Interviewer: What surface does this nanobody cover?

Designer: A patch of the bacterial large ribosomal subunit protein uL23, made of a short N-terminal helix, the end of another helix, and the C-terminal tail. Every structure and outcome here is computed, not measured.

Interviewer: The target sequence is: MISSYDIVRTLLRTEKGTHIEPERKYLFQVSKAANKVQIKKAVEEIYSVKVQDVNTGILPGKQKRVRQEYGYTPDWKKAIVTLKEGFKIDVT

The starting nanobody, numbered sequentially rather than by an antibody scheme, is: QVQLQESGGGLVQAGGSLRLSCAASGSSVSTNNVTWYRQAPGKQREWVATMFSTGRLKYASSVEGRFTLSRDNAKNTVYLQMNSLKPEDTAVYYCNLVETGTQYWGQGTQVTVSS

Predicted complex (target, then binder):
Amino acid sequence: MISSYDIVRTLLRTEKGTHIEPERKYLFQVSKAANKVQIKKAVEEIYSVKVQDVNTGILPGKQKRVRQEYGYTPDWKKAIVTLKEGFKIDVT
Amino acid sequence: QVQLQESGGGLVQAGGSLRLSCAASGSSVSTNNVTWYRQAPGKQREWVATMFSTGRLKYASSVEGRFTLSRDNAKNTVYLQMNSLKPEDTAVYYCNLVETGTQYWGQGTQVTVSS
Repeated sequence: MISSYDIVRTLLRTEKGTHIEPERKYLFQVSKAANKVQIKKAVEEIYSVKVQDVNTGILPGKQKRVRQEYGYTPDWKKAIVTLKEGFKIDVT
Repeated sequence: QVQLQESGGGLVQAGGSLRLSCAASGSSVSTNNVTWYRQAPGKQREWVATMFSTGRLKYASSVEGRFTLSRDNAKNTVYLQMNSLKPEDTAVYYCNLVETGTQYWGQGTQVTVSS
């Protein structure tokens, strides 16, 4: 059984991720194999919050330059997690 | 204000043991999740083990059976007993405390395992 920490990998503090935080929405990188129920449980357990909703999607890898050549990072799964009113996630 | 201080790191030979401590102030280790992470140079931070507020323990597969969490509520301290250490366990170990969505981090303690 994979743990909550294998499911929820990173809270993404990109432009998109930080833009939606006032609406209690947080952007996470998650395991490609994880479903919405697993993601909800993982976020609630890790951050001690209550989740209202989870929306997922797959983002394509990005082109990167390595030694004057180009390659691509792997595709990854994102989750936009909406917290119930009164909850927030802060990184200090 | 919440502060975390790790200690107990050092240099040890492969197969050896160390006990790390995470002493907290301003928040309780008995009512919040306390997690150990580690980060080797040039690598992303990796989850190691969590003591949940309920008392439930979880370990990363790479350390399960070798590392053991415990805590001393009177000292407000969580311990990570690390046995059968391997060179790949070499990293800075960070303590993390989560208090209802808010994360707090210590400064880290270096663990170096020589072959």

The first candidate combines F52Y, R56F and G101P. What do the original residues do?

Designer: In CDR2, Phe52 rests against target Glu45 and Arg56 forms a salt bridge with it. In CDR3, Gly101 makes backbone hydrogen bonds with target Tyr47 and Asp90. The candidate is likely far less sticky, with no reliable pose. Proline cannot donate a backbone hydrogen bond and phenylalanine has no charge, so either could contribute.

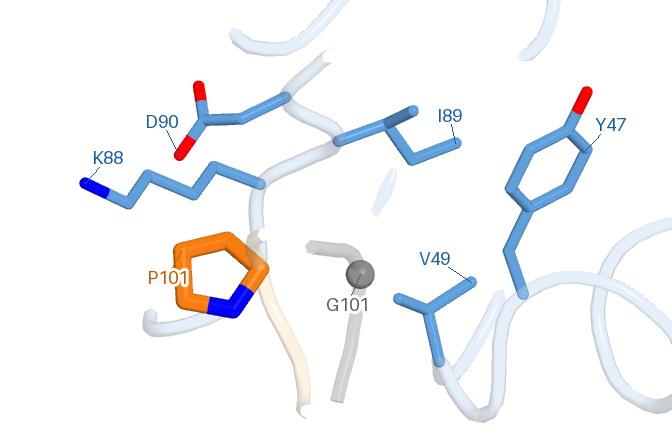
G101P overlaid on the earlier pose near target Tyr47 and Asp90, with the old residue gray, the new orange and the target blue. Dashes in these pictures mark polar contacts in a single prediction; a bond that most other predictions lack is treated as absent in the text.

Interviewer: Is T35W deleterious to binding?

Designer: Thr35, in CDR1, hydrogen-bonds to target Tyr5. The swap is predicted to be severely deleterious, leaving the complex uncertain. Tryptophan probably needs more room than this spot offers.

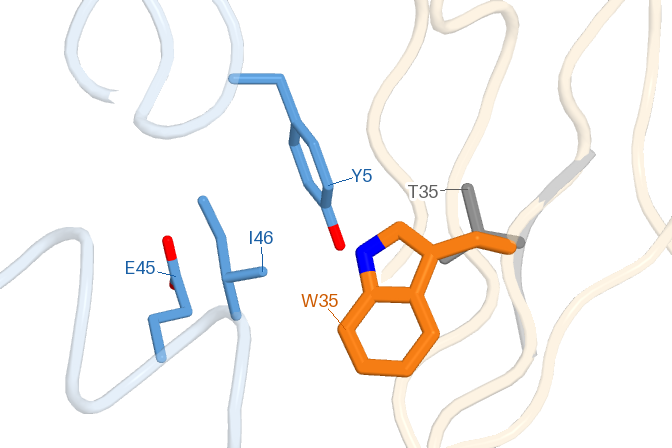
T35W overlaid on the earlier pose near target Tyr5, Glu45 and Ile46.

Interviewer: Do N33L, K58D and Y104F make a stronger binder?

Designer: Asn33, in CDR1, hydrogen-bonds to the target's Ser48 and Glu45 backbone. Lys58, in CDR2, grazes target Ser3, and Tyr104, in CDR3, has no lasting contact. The prediction is much weaker binding, without a settled pose. Leucine cannot replace asparagine's side-chain hydrogen bonds, though the other swaps may matter too.

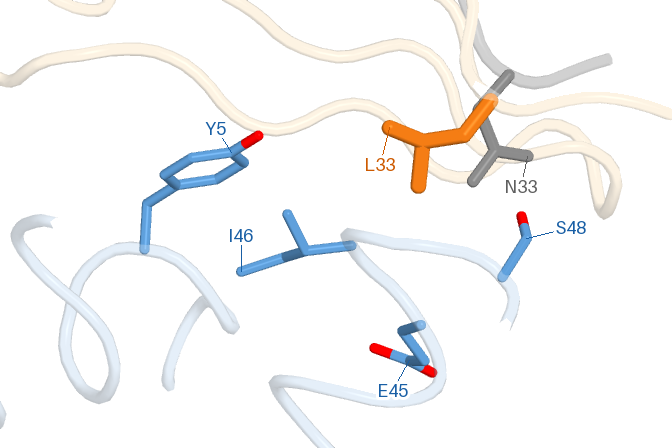
N33L beside target Glu45, Ile46 and Ser48.

Interviewer: Which way does Y104D move binding?

Designer: Tyr104 has no steady partner on the target. Predicted binding goes sharply downward, and the pose becomes unreliable. The contacts don't explain this; possibly aspartate is unwelcome near the target's acidic tail.

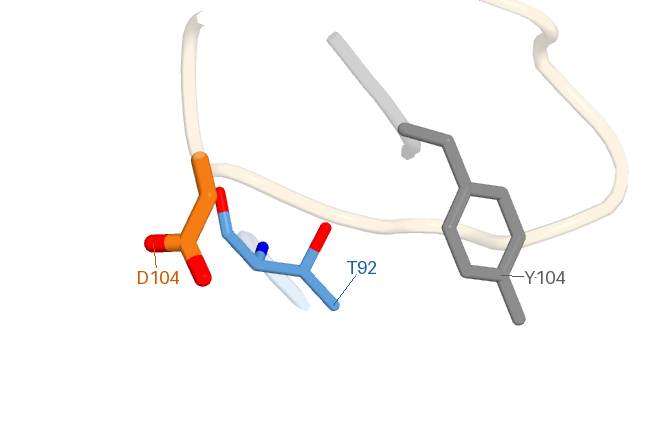
Y104D overlaid on the earlier pose near target Thr92.

Interviewer: Do E99K and Q103V, both in CDR3, tighten or loosen the complex?

Designer: Glu99 makes no regular contact, while Gln103 lies against target Tyr47 and pairs its backbone with Asp90. The modelled complex tightens greatly, making this the best design so far. Val103 keeps those contacts, adds packing with target Val91 and hydrogen-bonds to Thr92, which the binder's Tyr104 now touches too. Valine favors extended backbones, which may suit pairing with the tail. Lys99 finds no steady partner, but removing a negative charge could help, so neither swap gets sole credit.

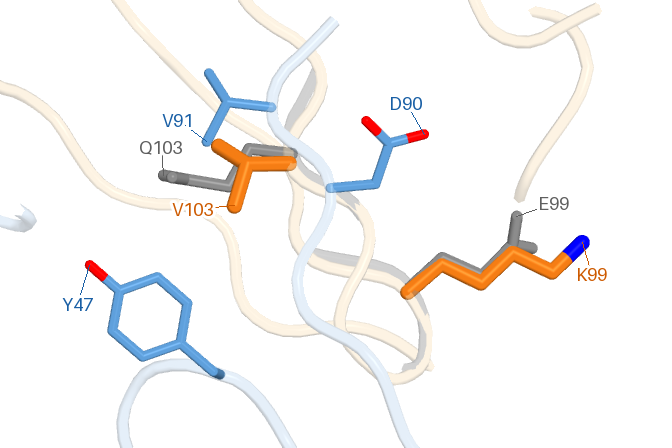
Q103V and E99K, with target Tyr47, Asp90 and Val91.

Interviewer: On that design, are N33G, R56F and T102L likely to add stickiness?

Designer: Here Asn33 bonds to the target's Glu45 backbone, Arg56 only brushes Glu45, and Thr102 skims Asp90 and Thr92. The candidate is likely far less sticky, and no dependable pose emerges. Losing the asparagine's hydrogen bond is one possible cause among the swaps.

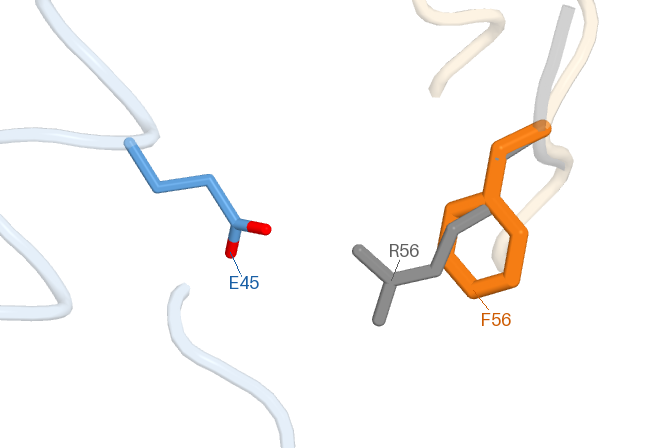
R56F overlaid on the earlier pose near target Glu45.

Interviewer: Are N33A, F52W and T100K deleterious?

Designer: Asn33 and Phe52 both meet target Glu45, and Thr100 leans on target Phe87. Together the swaps are predicted to be highly deleterious, with the binder's placement in doubt. Alanine removes a polar side chain and tryptophan may crowd the helix, but their effects can't be separated from lysine's.

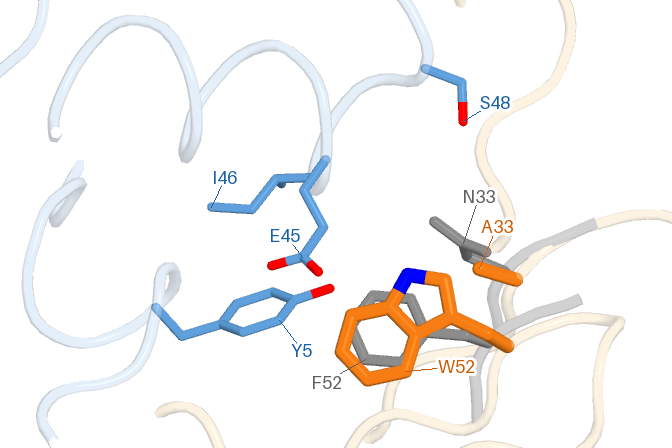
F52W and N33A overlaid on the earlier pose near target Tyr5, Glu45 and Ser48.

Interviewer: Is the G101L variant stronger than the best design so far?

Designer: Gly101 holds the target's Tyr47 and Asp90 backbone to backbone. The variant is predicted to be far weaker, with no trustworthy complex. Such a close approach probably leaves little space for a side chain.

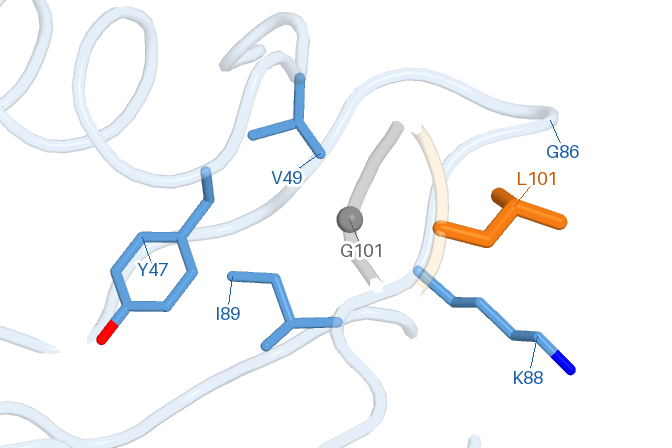
G101L overlaid on the earlier pose near target Tyr47, Val49 and Ile89.

Interviewer: What direction does binding take with F52R, T102H and V103H?

Designer: Phe52 contacts target Glu45, Thr102 lightly touches the tail, and Val103 nestles against Tyr47 and Val91 while bonding to Asp90 and Thr92. Computed binding heads steeply downward, and the pose is unresolved. Histidine may fit valine's nonpolar niche poorly, though any of the swaps could be responsible.

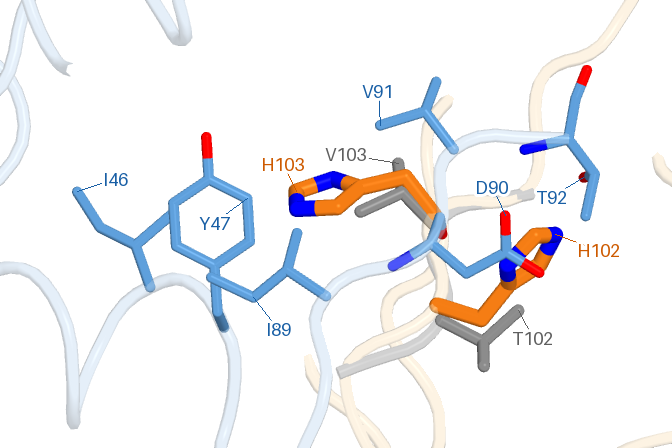
V103H and T102H overlaid on the earlier pose near target Tyr47, Asp90, Val91 and Thr92.

Interviewer: Does G101R tighten or loosen things?

Designer: It replaces the glycine bonded to target Tyr47 and Asp90. The modelled complex loosens greatly and has no clear arrangement. With leucine faring similarly, the likely problem is bulk or lost backbone flexibility, whatever the charge.

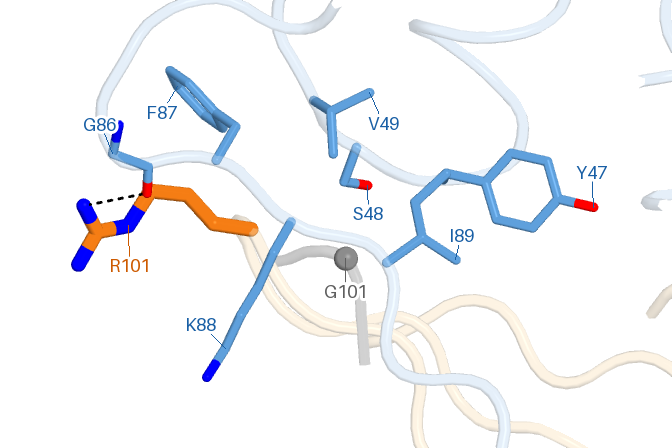
G101R among target Tyr47, Val49, Lys88 and Ile89.

Interviewer: Would T50W with V103R be stickier?

Designer: Thr50, in CDR2, both touches and hydrogen-bonds to target Tyr5, and Val103 sits against Tyr47 and Val91. The pair is likely much less sticky, giving no credible pose. Both swaps put large residues where small ones fit, so crowding at either is plausible.

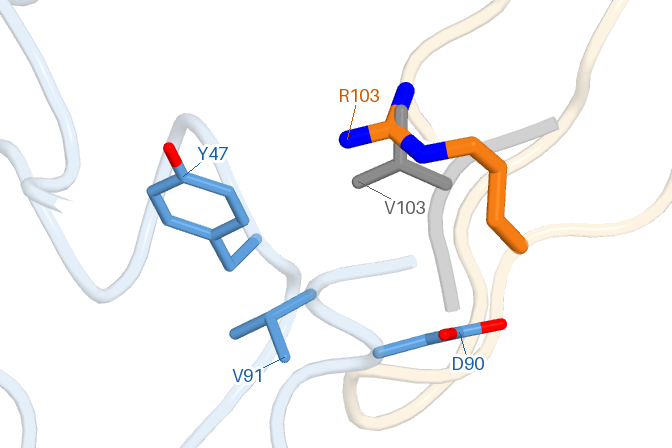
V103R beside target Tyr47, Asp90 and Val91.

Interviewer: Are F52L and V103A deleterious?

Designer: Phe52 lies on target Glu45, and Val103 bridges Tyr47 and the tail. The prediction is strongly deleterious. Leu52 still meets Glu45, and Ala103 keeps the tail contacts but no longer reaches Tyr47. The binder's Thr35 and Thr50 also lose their hydrogen bonds to Tyr5. This candidate alone can't tell us which loss matters.

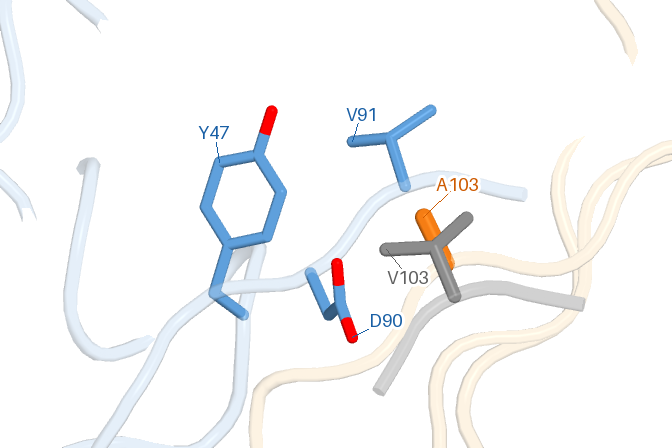
V103A beside target Tyr47, Asp90 and Val91.

Interviewer: Does F52L by itself give a stronger binder?

Designer: Only the ring against target Glu45 is replaced. The candidate is predicted to be stronger and becomes the best design so far. Leu52 keeps that packing, Asn33 gains a hydrogen bond to the target's Ile46 backbone, and framework Gln44 gains one to target Arg9. The smaller side chain may let the binder settle differently. The Tyr5 hydrogen bonds vanish here too, so the previous drop points to V103A, probably through lost Tyr47 packing.

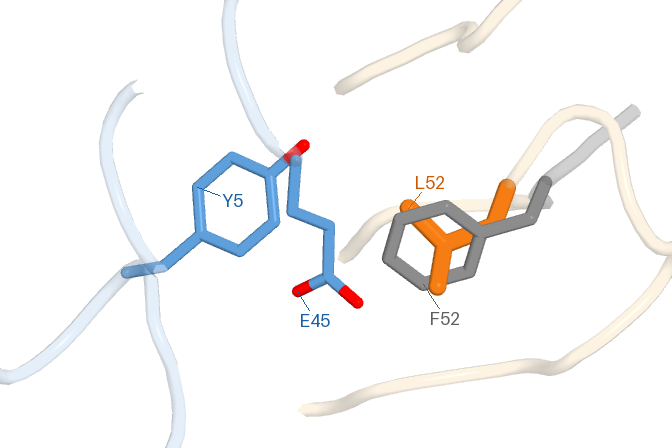
F52L beside target Tyr5 and Glu45.

Interviewer: From there, which way does L52Y shift binding?

Designer: Leu52 rests on target Glu45. Predicted binding moves downward, so leucine stays. Tyr52 keeps the packing and adds a hydrogen bond to Glu45, and the bonds to Tyr5 return. However, the bonds to target Ile46 and Arg9 go, as does a salt bridge from the binder's Lys58 to Glu45. A ring here seems to favor a less advantageous seating.

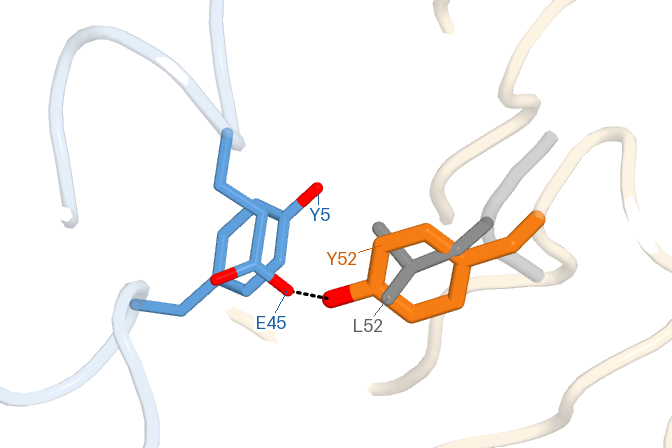
L52Y beside target Tyr5 and Glu45.

Interviewer: Do G101V and V103Y tighten or loosen the complex?

Designer: Both original residues pair with the target's tail and contact Tyr47. The modelled complex loosens drastically, with no well-defined pose. Added bulk at 101 fits the earlier pattern, though tyrosine may also be too large.

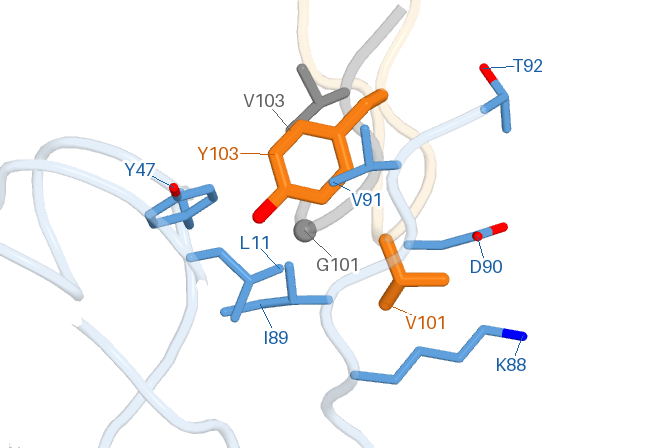
V103Y and G101V overlaid on the earlier pose near target Tyr47, Asp90 and Val91.

Interviewer: Are T35A, S53K and K58D likely to make it stickier?

Designer: Thr35 now just grazes target Tyr5, Ser53 in CDR2 has no steady contact, and Lys58 has its salt bridge to Glu45. The candidate is likely stickier and is carried forward. Ala35 still grazes Tyr5, Lys53 hydrogen-bonds to target Ser48, and Asp58 touches and hydrogen-bonds to Ser3. These gains may outweigh losing the salt bridge and the Arg9 bond, and placing Asp58 near the like-charged Glu45. No swap is isolated, but K58D's earlier showing evidently depended on its context.

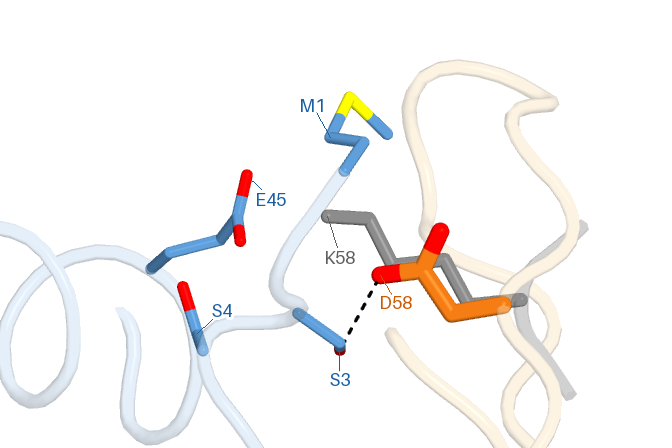
K58D beside target Ser3, Ser4 and Glu45.

Interviewer: Which design is best overall?

Designer: That one, carrying T35A, F52L, S53K, K58D, E99K and Q103V. It is predicted to bind far better than the start, with a confidently modelled interface.

Its sequence is: QVQLQESGGGLVQAGGSLRLSCAASGSSVSTNNVAWYRQAPGKQREWVATMLKTGRLDYASSVEGRFTLSRDNAKNTVYLQMNSLKPEDTAVYYCNLVKTGTVYWGQGTQVTVSS

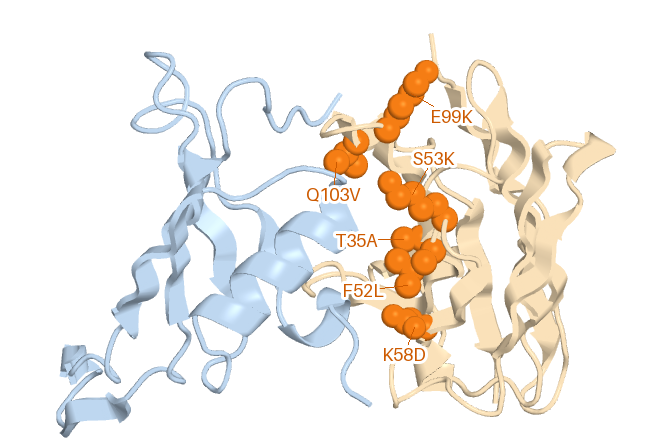
The final complex, with the target pale blue, the binder pale orange and the changed side chains as orange spheres.

Interviewer: So what does this target want from a binder?

Designer: The predictions favor a CDR3 that pairs backbone to backbone with the target's tail at Asp90 and Thr92. That means glycine at binder position 101, a compact nonpolar residue like Val103 joining Val98 against target Tyr47, and tyrosine retained at 104.

At the target's helix end, they favor Asn33 bonding to the Glu45 and Ile46 backbone, leucine over a ring at 52, and Arg56 pairing with Glu45. Lys53 and Asp58 offer polar contacts to target serines, though they are supported only together with Ala35. The binder's Trp47 and Thr50 cover target Tyr5, where hydrogen bonds appear dispensable.

They disfavor bulk at 35 or 101, alanine at 103 and aspartate at 104. Large residues at 50 or 103 and replacements for Asn33 also look risky, although those appear only alongside other swaps.